# Substitutions in a nanobody against an actinomycete oxidoreductase

The target is an oxidoreductase from Actinomycetes.

Target sequence: MSVDPRRLRTCLGHFATGVTVVTCDAGGVPHGATVNAFTAVSLDPALVLVSLHRDSKAARHLGGRPFTVNVLHEAQHDLALHFAGRAPTPATPHWESSAPGLAPRLAGSLATLACSPWAEYDGGDHVLFLGRVEEFAHRADADPLVFHQGGFRALA

Starting nanobody, numbered sequentially along the chain: QVQLVESGGGSVQAGGSLRLSCAASGYTYSIQAMAWFRQAPGKGDERVAVIDRDDGYTNYADSVKGRFTISQDNAKNTVYLQMNSLKPEDTALYYCASFPDFNGPWGYPNWGQGTQVTVSS

The two are predicted to dock like this:
Amino acid sequence: MSVDPRRLRTCLGHFATGVTVVTCDAGGVPHGATVNAFTAVSLDPALVLVSLHRDSKAARHLGGRPFTVNVLHEAQHDLALHFAGRAPTPATPHWESSAPGLAPRLAGSLATLACSPWAEYDGGDHVLFLGRVEEFAHRADADPLVFHQGGFRALA
Amino acid sequence: QVQLVESGGGSVQAGGSLRLSCAASGYTYSIQAMAWFRQAPGKGDERVAVIDRDDGYTNYADSVKGRFTISQDNAKNTVYLQMNSLKPEDTALYYCASFPDFNGPWGYPNWGQGTQVTVSS
Repeated sequence: MSVDPRRLRTCLGHFATGVTVVTCDAGGVPHGATVNAFTAVSLDPALVLVSLHRDSKAARHLGGRPFTVNVLHEAQHDLALHFAGRAPTPATPHWESSAPGLAPRLAGSLATLACSPWAEYDGGDHVLFLGRVEEFAHRADADPLVFHQGGFRALA
Repeated sequence: QVQLVESGGGSVQAGGSLRLSCAASGYTYSIQAMAWFRQAPGKGDERVAVIDRDDGYTNYADSVKGRFTISQDNAKNTVYLQMNSLKPEDTALYYCASFPDFNGPWGYPNWGQGTQVTVSS
């Protein structure tokens, strides 16, 4: 154990990302978690990946279940804070239904990717969740919320 | 900011028990989980136990399962580590951490200073 995880996170923070909220339905109750560990994987089949800590609520709820990736736009900073457990005051998310059997989505997102479960892989202290994209939507009238070096940014 | 203060460390003979406390202050509403870590001399950090603030989910390192119990008193913003059947290999600096979220862009924990536990044969 020679790698300091705090210094590693600082180093990794140089890689600017978008910001997502991964959402699911657990027993009829919608849940979400703010995630920047998201990537596109494949177009055929249409696959995406999120990396979630094994001990997180999100990972506990996602096991073998549908999930939706909600890509946030620049005006959704407070929603990102809410689902990261960092909001100064509670937010009220605006939930929307996806097709039957798919996870709910967040209204106003820059993009949504409603996924069926594809595979799970060991990622050390994380689990890699692959989802097959069954439905998607996007909008062209906003710029993404960006995360870089521990802070939210807009595109310059 | 979240500030964390540990207490309850000390010296004990093998087979004994200790109870550690970690009190949180500041932006405590931002905490989603609390954990105990330990660092033995010349070794890296080991996460010993974690507890989710809202639903009470717990997870333990295999090395301590059945001997250690994490618990919380959310009214006092405090977590505890009950350590039973202590062994010399449990000797370490024990420190707590708080997490706003494990998966978010701020998956970086806040850390306490630590409290020393020494277990003699």

All structures and binding changes described here are computed predictions, not measurements.

## Y29W, D101W and G104D

In the starting nanobody, the initial reference, CDR1 residue Y29 lies against target A87 and P88. In CDR3, D101 touches target A84, and G104 shares a backbone hydrogen bond with target T34. The mutant is far less likely to bind, by the model. It cannot be placed reliably on the target; added bulk may be responsible, but no one substitution can be blamed.

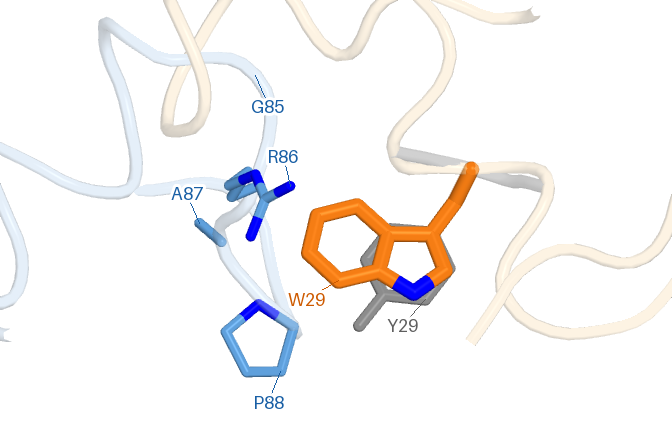
Y29W overlaid on the reference pose near target A87 and P88, with the old side chain gray, the new one orange and target residues blue. Dashes in these pictures mark polar contacts in a single prediction; only those that persist from model to model count as bonds in the text.

## D52E, P100D and Y108L

D52 in CDR2 forms salt bridges with target K57 and R60. In CDR3, P100 grazes target A84, G85 and R86, while Y108 rests on target R6 and R9. Together, the substitutions are predicted to impair binding severely. No dependable arrangement emerges, leaving the cause unresolved.

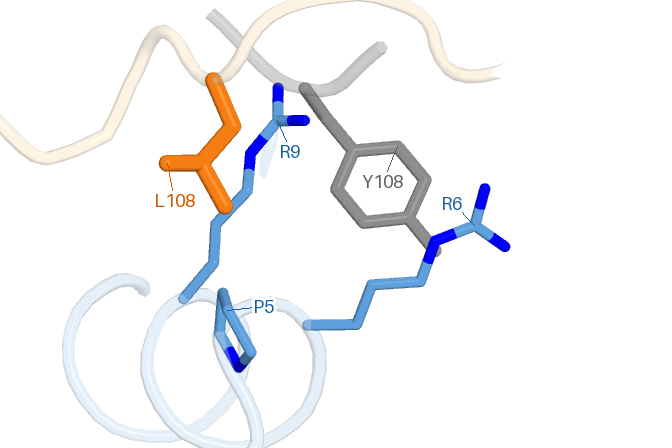
Y108L beside target P5, R6 and R9.

## Y29S, F99M and P109E

Nanobody Y29 contacts target A87 and P88, whereas F99 and P109 in CDR3 have no stable partners. The modelled interface improves greatly, and this mutant becomes the reference.

The nanobody shifts position. S29 makes no lasting contact, M99 settles against target H53, D55 and S56, and E109 makes a backbone hydrogen bond to target R9. Nanobody F102 leaves the patch now held by M99 for target T34, N36 and F147. Flexible methionine may let the loop cover both patches, although the individual contributions are not separated here.

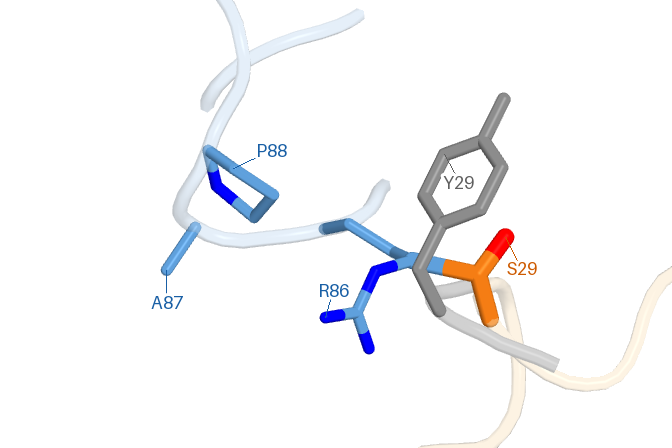
Y29S near target R86, A87 and P88.

## Q32S

In the new reference, Q32 of CDR1 leans on target K57. With serine, predicted binding is essentially unchanged, and Q32 is kept. The shorter side chain only brushes K57, and contacts lapse between nanobody F102 and target F152, and between nanobody N103 and target V35. The glutamine apparently contributes little.

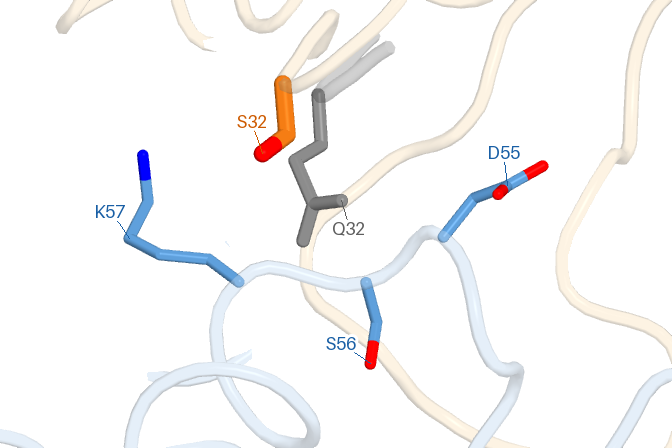
Q32S beside target D55, S56 and K57.

## D54N, D55T and Y57G

In CDR2, D54 pairs with target K57, D55 pairs with target R60, and Y57 lies against that same arginine. The modelled interface deteriorates sharply, and no trustworthy pose remains. Removing two negative charges and a ring probably leaves this basic helix poorly complemented.

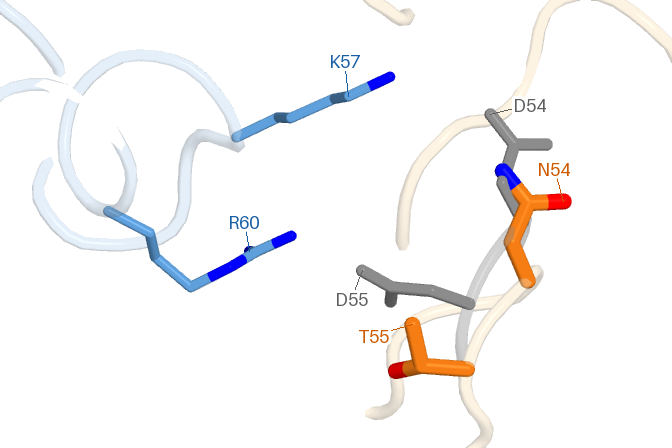
Nanobody D55T and D54N near target K57 and R60.

## D52P, Y57D and G104A

Nanobody D52 bridges target K57 and R60, nanobody Y57 touches R60, and nanobody G104 skims target N36, A37 and H126. By the model, this mutant is less likely to bind.

P52 hardly reaches the arginine, D57 has no stable partner, and A104 makes only light contact. Nanobody D54 switches from K57 to R60, while nanobody D55 loses its salt bridge. The thinner charge network plausibly outweighs new contacts from nanobody Q32 to target S56 and the K57 backbone.

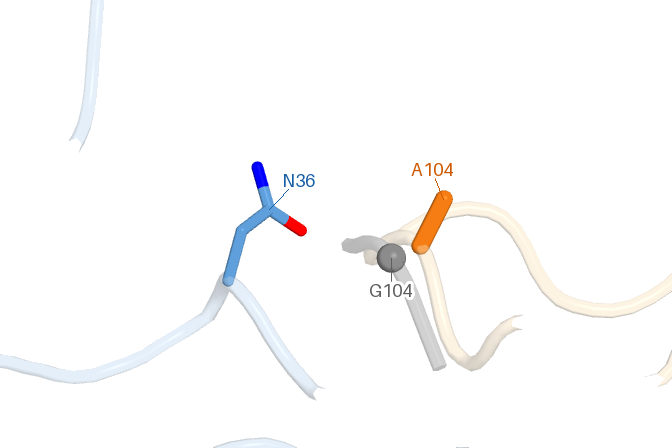
G104A beside target N36.

## S29L, F102M and Y108F

Nanobody S29 has no regular partner, and F102 sits among target T34, N36, A84, F147 and F152. Nanobody Y108 now lies against target H53 and D55, hydrogen-bonding to the latter. The combination is predicted to impair binding greatly.

L29 grazes target G85 and M102 keeps the same neighbours, but F108 retains only H53. Loss of the tyrosine hydroxyl is a likely cause, though methionine may also fill its site less well than a ring.

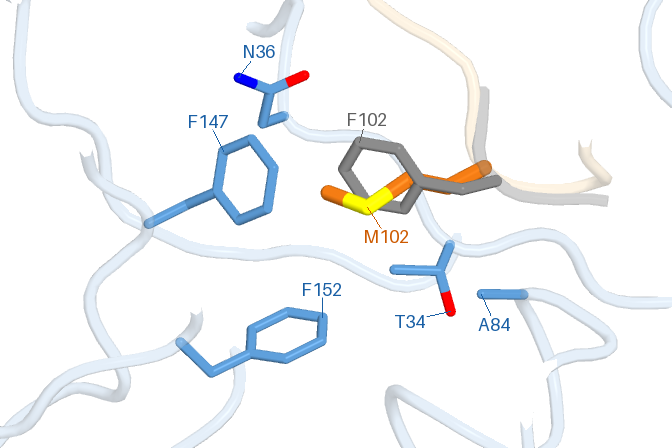
F102M among target T34, N36, A84, F147 and F152.

## P100G

P100 in CDR3 makes no persistent contact with the target in the reference. The glycine mutant is more likely to bind, by the model, and becomes the reference. G100 also lacks a partner, so contacts do not explain the gain. Removing proline's backbone constraint may help neighbouring residues settle.

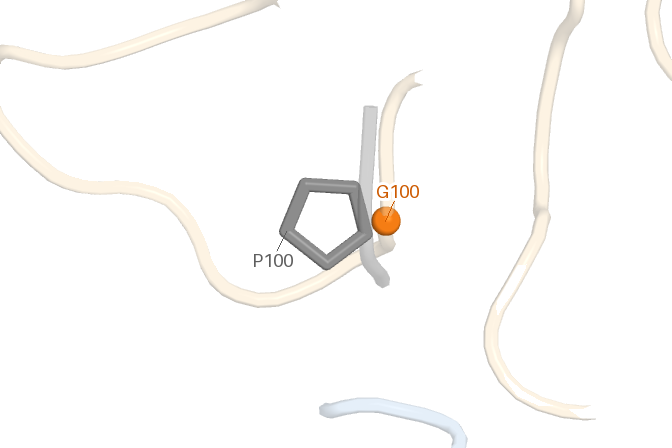
P100G, with no target residue near enough to be drawn.

## D55Q, Y57D and G104S

Nanobody D55 and Y57 engage target R60 by charge and packing, respectively, and G104 makes a backbone hydrogen bond to target H126. A large deterioration of the modelled interface follows.

S104 preserves that bond, but Q55 and D57 scarcely reach the arginine. Nanobody D52 loses its salt bridge to target K57, and nanobody N103 loses a hydrogen bond to the target T34 backbone. Added negative charge at position 57 seems unable to replace the original CDR2 arrangement.

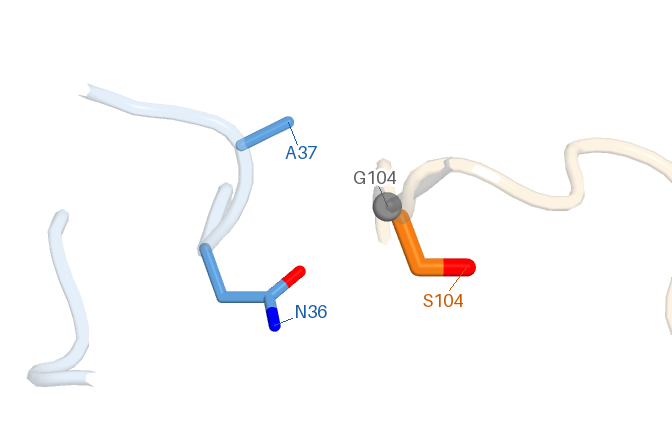
G104S near target N36 and A37.

## Y108W

Nanobody Y108 contacts target H53 and hydrogen-bonds to target D55. Tryptophan is predicted to impair binding strongly. It touches both residues but lacks the hydrogen bond, and nanobody M99, F102 and N103 also shed contacts. The larger ring probably cannot reproduce the hydroxyl's geometry and disturbs the loop.

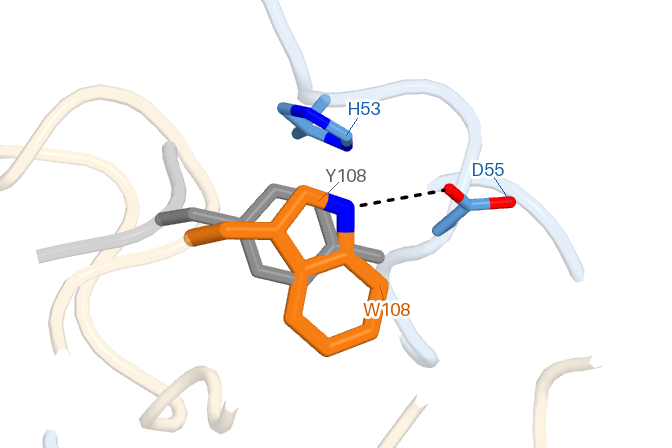
Y108W against target H53 and D55.

## M99S

Nanobody M99 spans target H53, D55 and S56. With serine there, the nanobody is much less likely to bind, by the model. S99 holds none of these contacts, and nanobody F102 loses target N36 and F152. Serine appears too short to cover the patch and support the surrounding loop.

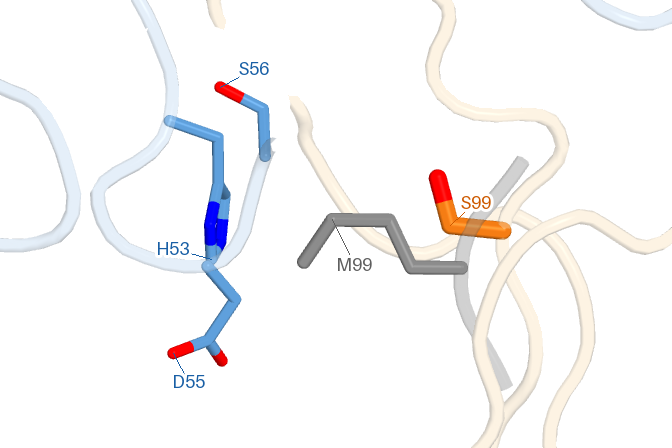
M99S near target H53, D55 and S56.

## M99F

This substitution restores the starting phenylalanine where nanobody M99 meets target H53, D55 and S56. The modelled interface deteriorates. F99 keeps H53 and S56 but misses the aspartate, and nanobody N103 trades a hydrogen bond to target T34 for one to S56, as it does with serine. A rigid ring seems to fill the site only partly, suggesting that methionine contributes to the earlier triple mutant's gain.

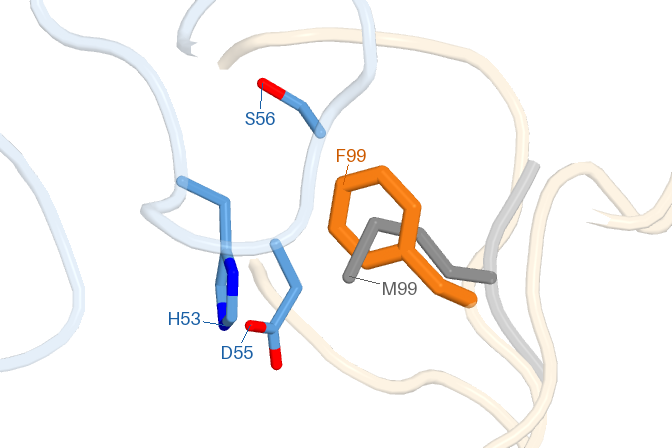
M99F beside target H53, D55 and S56.

## Y108Q

Nanobody Y108 offers a ring and a hydroxyl to target H53 and D55. Glutamine makes binding far less likely, by the model, and yields no reliable pose. Since glutamine can also donate hydrogen bonds, the site probably needs tyrosine's reach and flat surface as well.

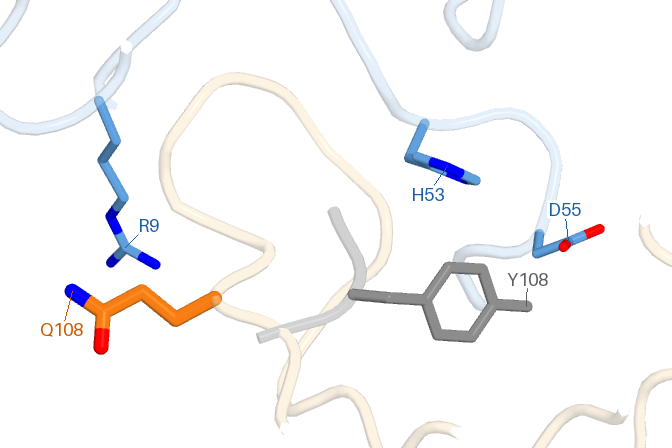
Y108Q overlaid on the reference pose near target R9, H53 and D55.

## E109P

In the reference, nanobody E109 forms a salt bridge with target R9. Returning to proline is predicted to impair binding severely. P109 touches the arginine without pairing with its charge, and nanobody N103 loses contacts with target T34 and V35. The missing charge is the simplest explanation, although a stiffer backbone may contribute.

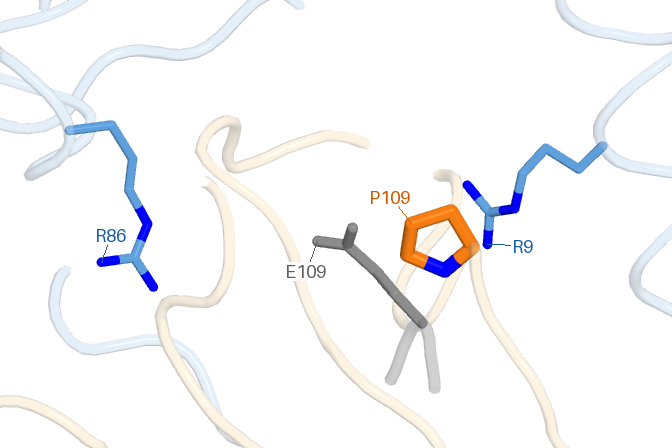
E109P near target R9 and R86.

## G104F

Nanobody G104 meets target H126 through a backbone hydrogen bond. The phenylalanine mutant is less likely to bind, by the model. The pose moves, and F104 lies against target T34, V35, N36 and F147, while nanobody F102 loses T34 and N36. The new ring appears to compete for a surface that is already occupied.

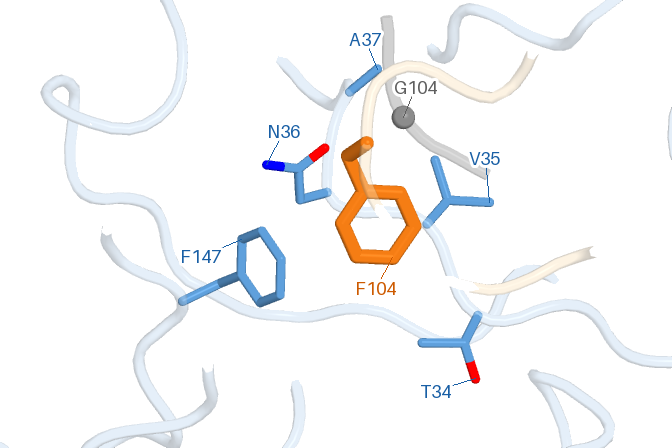
G104F among target T34, V35, N36, A37 and F147.

## F102E

Nanobody F102 nestles among target T34, V35, N36, A84, F147 and F152. Glutamate causes the modelled interface to deteriorate. E102 leaves these partners for a salt bridge with target R86, which probably fails to repay the lost nonpolar packing.

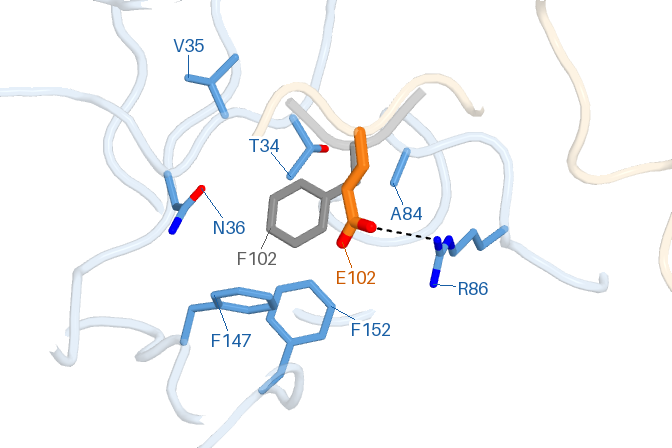
F102E with target T34, V35, N36, A84, R86, F147 and F152.

## The resulting design

The best design carries Y29S, F99M, P100G and P109E. By the model, it is far more likely to bind than the starting nanobody, and its interface is confidently predicted.

Its sequence: QVQLVESGGGSVQAGGSLRLSCAASGYTSSIQAMAWFRQAPGKGDERVAVIDRDDGYTNYADSVKGRFTISQDNAKNTVYLQMNSLKPEDTALYYCASMGDFNGPWGYENWGQGTQVTVSS

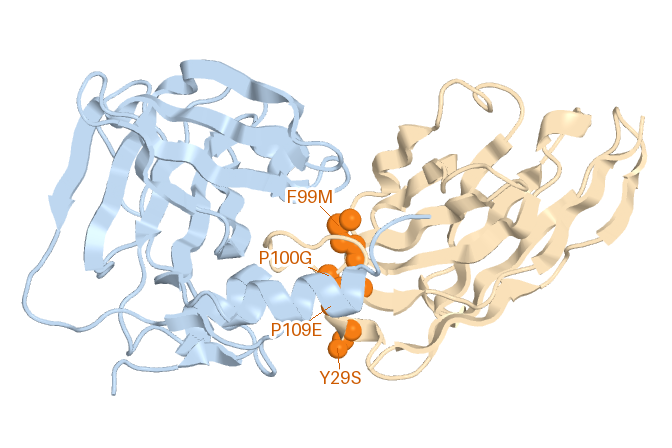
The whole complex, with the target pale blue, the nanobody pale orange and side chains that differ from the start as orange spheres.

## What the predictions favor

The predictions favor a binder anchored by CDR3. Position 99 suits a long, flexible methionine against target H53, D55 and S56. Position 102 suits phenylalanine beside target F147 and F152, with nanobody N103 hydrogen-bonding to the target T34 backbone. Tyrosine is preferred at 108, for packing and a hydrogen bond to target D55, and glutamate at 109, opposite target R9. Glycine is favored at 100 and 104.

In CDR2, the predictions favor aspartates at 52, 54 and 55 and tyrosine at 57, facing target K57 and R60, although this evidence comes only from combined substitutions. CDR1 appears less demanding, accepting serine at 29 and 32.

The changes to avoid are neutralizing the CDR2 acids, shortening residue 99, placing an acid at 102, adding bulk at 104, replacing Y108 and restoring proline at 109.